Editing a minibinder against a DUF5615 domain-containing protein

The starting design is a 94-residue minibinder that lays its second helix, a loop and a short strand against a DUF5615 domain-containing protein from a Verrucomicrobiota bacterium.

Target: MVESAKFFGALNAEEAAQISKRHNVTWVIAYDADRLARNSAPILEHPVSPNAFCYLLDRRPSEVPPFLRLMAQTGRFKLFRALNP

Starting design: DEEEEEEEDLAFLEELFKDLNEEEFAEVLKIYLVILDYLDKKGEEFDGDPIIIRDPEDLIHLFASVLGSLPPEEKKKAKEMLKGVKFLAFIKEN

A model of the two together, with the target as the first chain:
Amino acid sequence: MVESAKFFGALNAEEAAQISKRHNVTWVIAYDADRLARNSAPILEHPVSPNAFCYLLDRRPSEVPPFLRLMAQTGRFKLFRALNP
Amino acid sequence: DEEEEEEEDLAFLEELFKDLNEEEFAEVLKIYLVILDYLDKKGEEFDGDPIIIRDPEDLIHLFASVLGSLPPEEKKKAKEMLKGVKFLAFIKEN
């Protein structure tokens, strides 16, 4: 829960990659970044940045950093493989 | 009843997911996206958040939640799709 909020709320690709590696993330499902940001703010105890990683995953899934690979997209739901960098 | 049905779903998922390889894991997750898209288009209030996934146990809980949200006919279809992933793996082995 807190790990998910930190991952999606990360401010840059390097931070997200470190969290992914630290927690042995293997897959990521991304959608509805606005709702996620609202739900994550209380958990993180601060607002989620409008430039947070969740918005990249949700809005520009083809532009994700190399530690993620877009594997599928159905409707608004995106599936990424988390690679071991 | 609802508690008994949930136990049946968990048992089904545990058996199906216990020996997934990476390709099967990906196919199972693609089915999960199809189910989410179905629920989304039906206008169901979907309270799930974007997810990081680490292991097969995470899959079991993900699927148990969405199967419980499906009408009986759609739950049956979803279970048949999931069985199909294991059937294809069986065919490749033989």

The binder's helix, including L29, L33 and L36, covers a largely hydrophobic sheet surface formed by target W27, I29, A72, T74, F77 and L79. Binder E22 and D40 flank it with salt bridges to target R81 and R76. The loop, from F46 to P50, passes target Y31 and R35, and binder residues 51 to 53 pair their backbone with the target strand from T26 to I29.

All structures and effects here are computed rather than measured, with each effect coming from a comparison of predicted interfaces. Every edit is to the binder, and each mutant is compared with the parent sequence, the best design so far.

1. L33I/F46A ranks about level with the parent sequence, which is kept. Isoleucine holds leucine's contacts with target I29, A72, T74 and F77, trading L79 for Q73. A46 still touches target Y31 and F77, and its backbone gains a hydrogen bond to R35. A similar aliphatic group at 33 and a smaller residue at 46 seem acceptable, at least together.

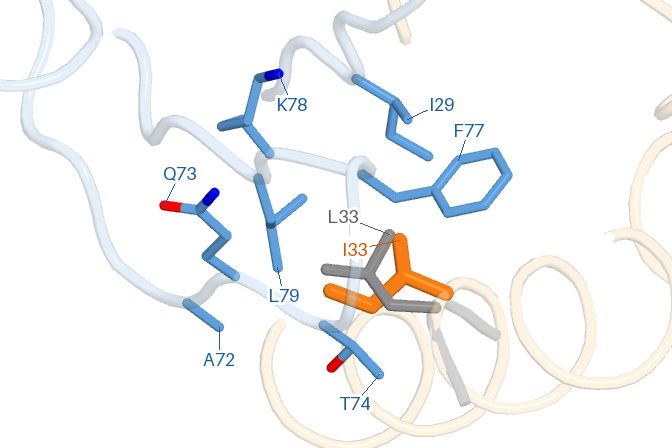
L33I beside target I29, A72, T74, F77 and L79, with the old side chain gray, the new one orange and target residues blue. Only one of the repeated predictions is pictured each time, with dashes for its possible hydrogen bonds; some don't hold up in repeat predictions, and the text doesn't count them.

2. L33A is predicted to bind worse. Leucine spans target I29, A72, T74, F77 and L79, whereas alanine only grazes T74 and F77. A methyl group is probably too small to fill this hydrophobic patch.

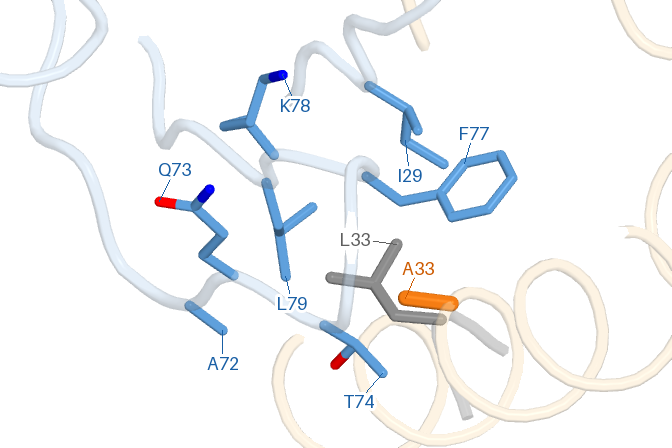
L33A with target I29, A72, T74, F77 and L79.

3. K30R/L36Q leaves the score essentially unchanged. Arginine rests on target A72 as lysine does, and glutamine takes over leucine's contact with target F77. Binder position 36 can apparently accept a flexible polar side chain.

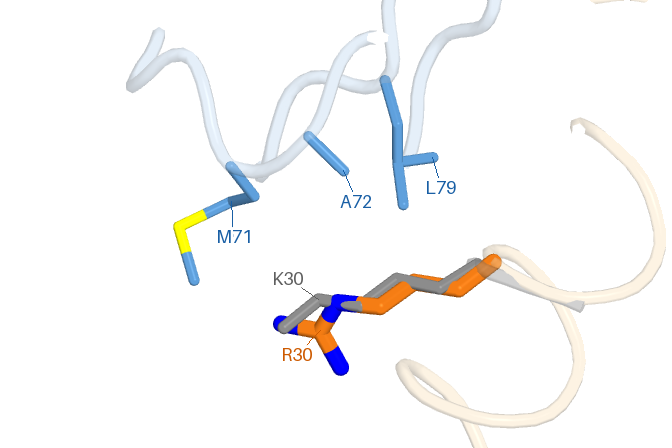
K30R with target M71, A72 and L79.

4. L36Y is inferior by the score. Tyrosine still meets target F77, but binder L33 loses target L79, and binder D40 shifts its salt bridge from target R76 to R35. The bulky ring may disturb how the helix sits.

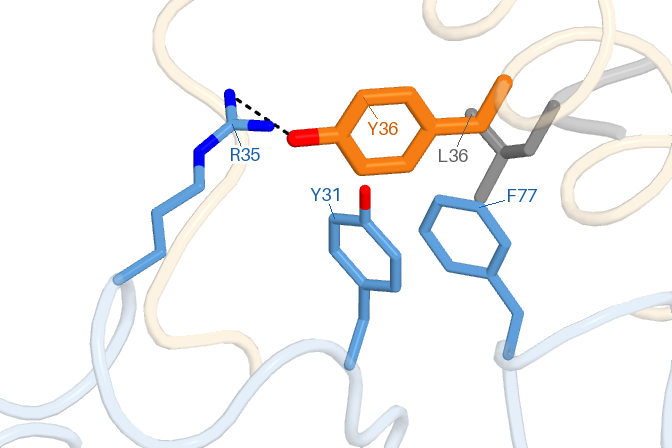
L36Y with target Y31, R35 and F77.

5. With F46Y, the ranking holds about steady. The ring stays against target Y31 and F77 and the tyrosine adds a hydrogen bond to R76, while binder D40 stops packing against that arginine. The extra bond brings no evident net gain.

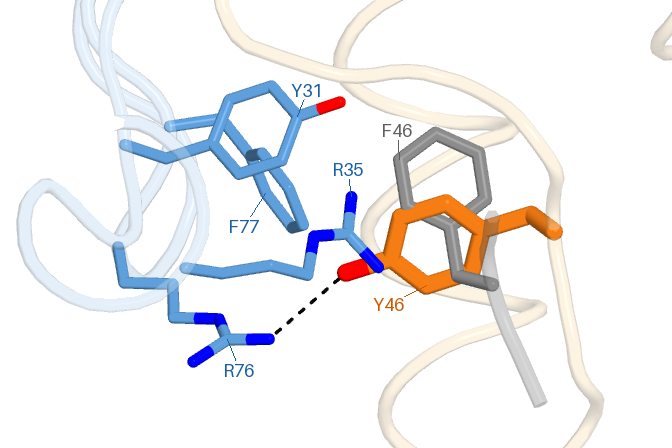
F46Y with target Y31, R35, R76 and F77.

6. L33F/I53Y ranks far worse. Phenylalanine gives up target A72 and reaches K78 instead. Y53 keeps the backbone pairing with target T26 and W27 but loses a further hydrogen bond to T26. Either ring could fit poorly where an aliphatic side chain sat, and the two effects cannot be separated.

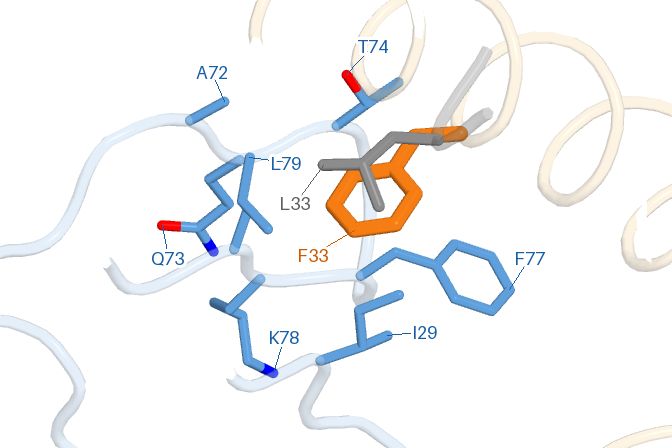
L33F with target I29, A72, T74, F77, K78 and L79.

7. L29R is predicted to bind far worse. The original leucine lies against target W27 and L79, and with arginine the binder has no reliable placement. Burying a charge on this nonpolar surface is the likely cost.

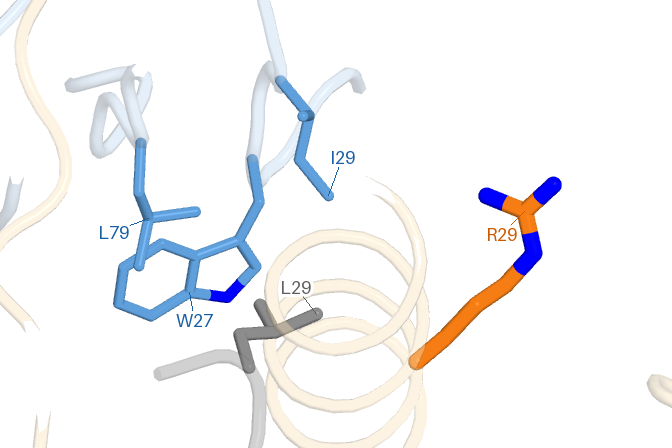
L29R laid onto the parent's pose, with target W27, I29 and L79.

8. L29K/F46M is also far inferior by the score. The complex is too uncertain to show what replaces leucine's contacts with target W27 and L79, or phenylalanine's with Y31 and F77. Since position 46 has accepted other changes and arginine alone is so damaging at 29, the lysine is the stronger suspect.

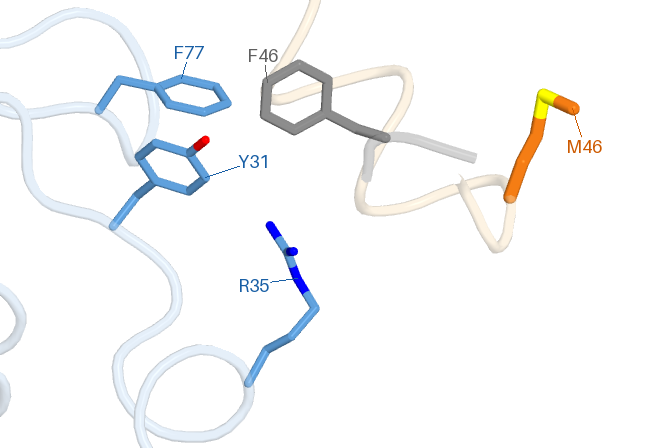
F46M laid onto the parent's pose, with target Y31, R35 and F77.

9. For L33H, predicted binding is much worse. Histidine keeps target I29, F77 and L79 and adds K78, but loses A72 and T74. A flat, polar ring seems a poor substitute on a patch that takes leucine or isoleucine.

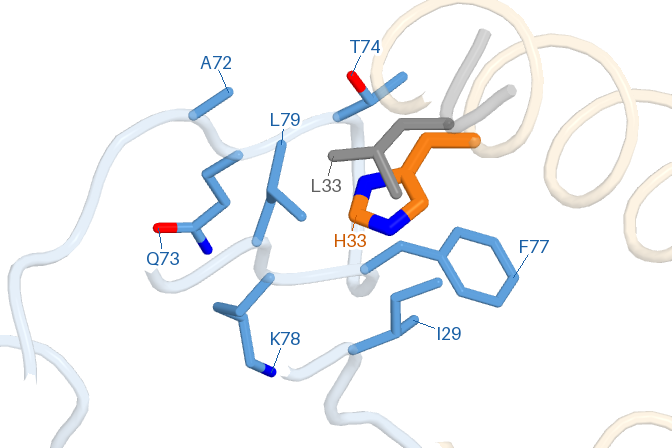
L33H with target I29, A72, T74, F77, K78 and L79.

10. F17V/P50N ranks better and becomes the parent sequence. Asparagine retains proline's contacts with target F8, Y31 and L36, adds A30, and forms a hydrogen bond to the Y31 backbone, which proline cannot donate. The gain comes even though binder L33 loses target A72 and T74. The new bond is a plausible cause, but position 17, in the first helix, could act indirectly despite having no consistent target contact before or after.

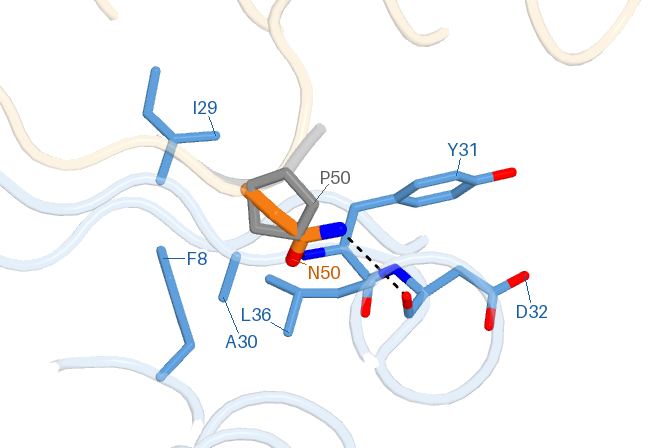
P50N with target F8, I29, A30, Y31, D32 and L36.

11. A26E/I52Y is predicted to bind about as well as the new parent sequence. Glutamate lies against target W27, as alanine does. Tyrosine on the binder's strand keeps target E3, S4, F7 and V25 but loses F8. Both sites appear to have room for more bulk, with no net benefit.

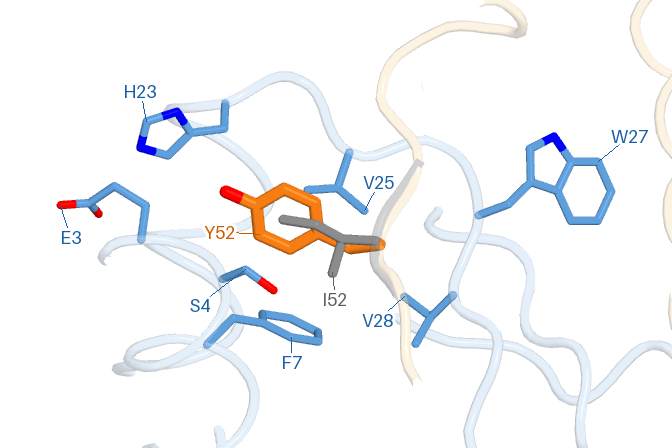
I52Y with target E3, S4, F7 and V25.

12. L29W/R54H ranks worse. Tryptophan keeps target W27 and L79 and adds I29. Just past the binder's strand, histidine stays against target H23 and bonds to its backbone, but the backbone hydrogen bond from position 54 to target T26 disappears. That loss or crowding by tryptophan could be responsible.

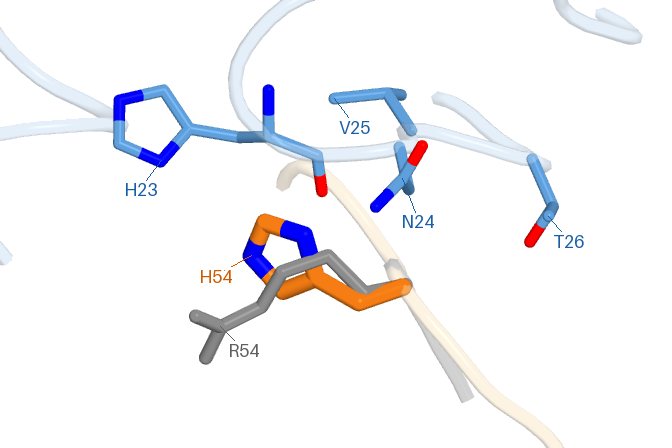
R54H with target H23, N24, V25 and T26.

13. By the score, L36Y/D37N is inferior. Y36 still touches target F77, and N37 keeps aspartate's contacts with T74 and F77, so the contacts offer little explanation. The result agrees with the earlier cost of L36Y alone and leaves the effect of D37N open.

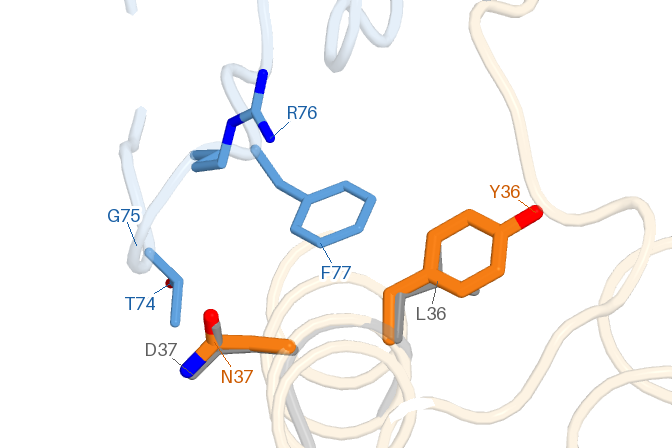
D37N and L36Y with target T74, G75, R76 and F77.

14. D40N makes no clear difference to the ranking. In this parent sequence, binder D40 hydrogen-bonds to target Y31 and lies against Y31 and F77. Asparagine keeps the bond and the F77 contact, suggesting that the charge is dispensable in this arrangement.

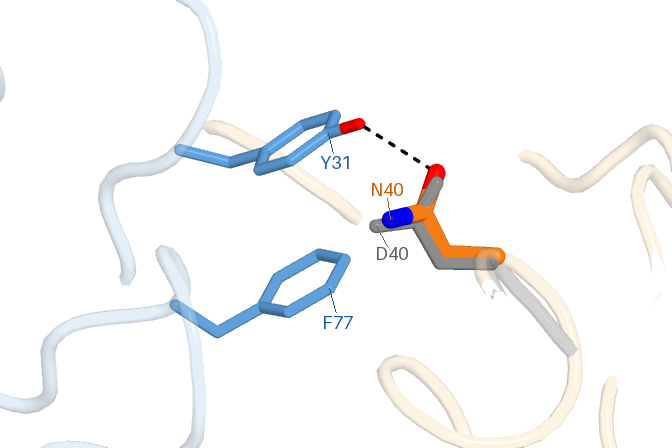
D40N with target Y31 and F77.

15. D49G is predicted to bind better and is carried forward as the parent sequence. Aspartate packs against target Y31 and forms a salt bridge with R35, while glycine only brushes I29, A30, Y31 and F77. Binder L33 regains target T74, and N50 loses target A30. Glycine's backbone freedom may let the loop settle more comfortably, outweighing the salt bridge, though the contacts alone do not establish this.

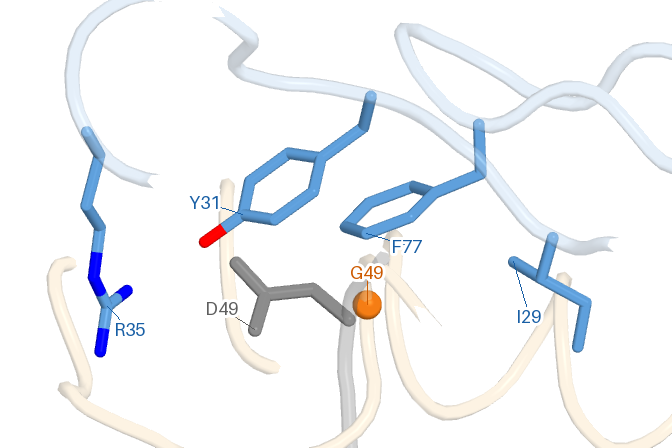
D49G with target I29, Y31, R35 and F77.

16. I51F ranks below this parent sequence. Both residues pair their backbone with target I29 and pack against it, so no lost contact explains the drop. Isoleucine's branched side chain favors a strand and may fit this junction better than a ring.

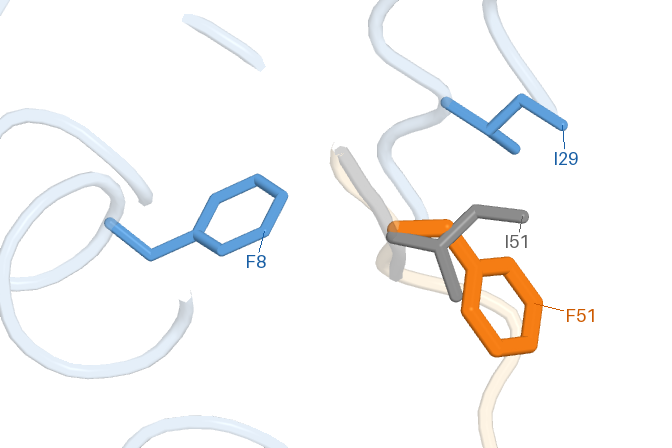
I51F with target F8 and I29.

17. L36H/D40S is far inferior by the score. Histidine still meets target F77, but serine hardly reaches it and lacks the salt bridge that D40 now makes with target R76. Binder F46 also loses target Y31 and F77, and L33 loses T74. The helix end and loop appear to loosen together, and either edit may contribute.

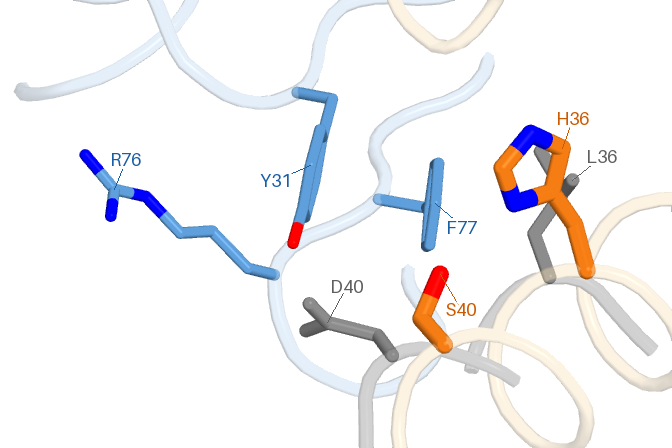
D40S and L36H with target Y31, R76 and F77.

18. E22N/I53K lowers predicted binding. Asparagine touches target W27 and R81 but gives up the salt bridge to R81. Lysine preserves the strand pairing while losing the packing on target W27 and the extra hydrogen bond to T26, and binder R54 loses target H23. Both the lost charge pair and the lost hydrophobic contact could matter.

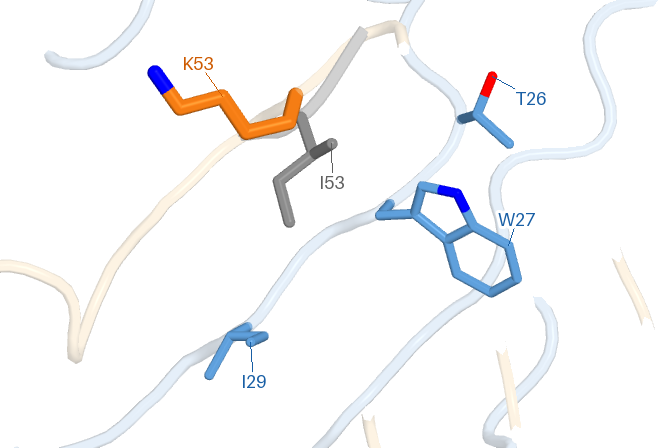
I53K with target T26, W27 and I29.

The best design is mutant 15, which carries F17V/D49G/P50N. It ranks far better than the starting design, and its interface is predicted with confidence.

Final design: DEEEEEEEDLAFLEELVKDLNEEEFAEVLKIYLVILDYLDKKGEEFDGGNIIIRDPEDLIHLFASVLGSLPPEEKKKAKEMLKGVKFLAFIKEN

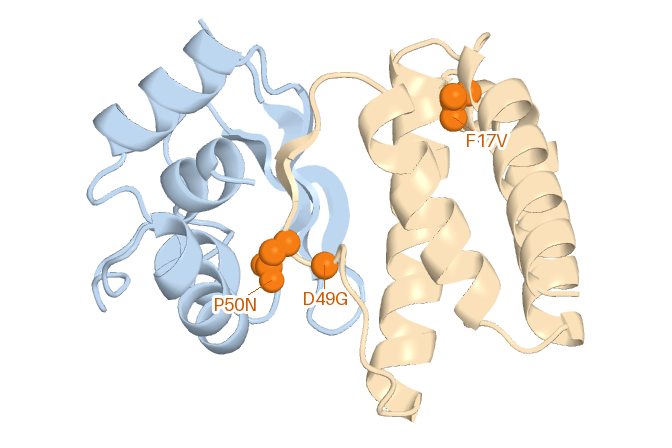
The final complex, with the target pale blue, the binder pale orange and the side chains that differ from the start as orange spheres.

Against this target, the predictions favor a helix that covers W27, I29, F77 and L79 with medium-sized aliphatic side chains. That means leucine at binder position 29, where positive charge is especially damaging, and leucine or perhaps isoleucine at 33, avoiding alanine, histidine and possibly phenylalanine. Position 36 takes leucine or glutamine, while every mutant with a ring there ranks worse.

The predictions also favor a strand paired with target T26 to I29, with isoleucine at binder position 51 and, on less direct evidence, at 53. In the preceding loop they prefer glycine at 49 and a hydrogen-bond donor, asparagine, at 50, the latter tested only alongside V17. Binder E22 and D40 are reasonable to keep opposite target R81 and R76, although neither salt bridge is shown to be essential. Positions 26, 30, 46 and 52 appear more permissive.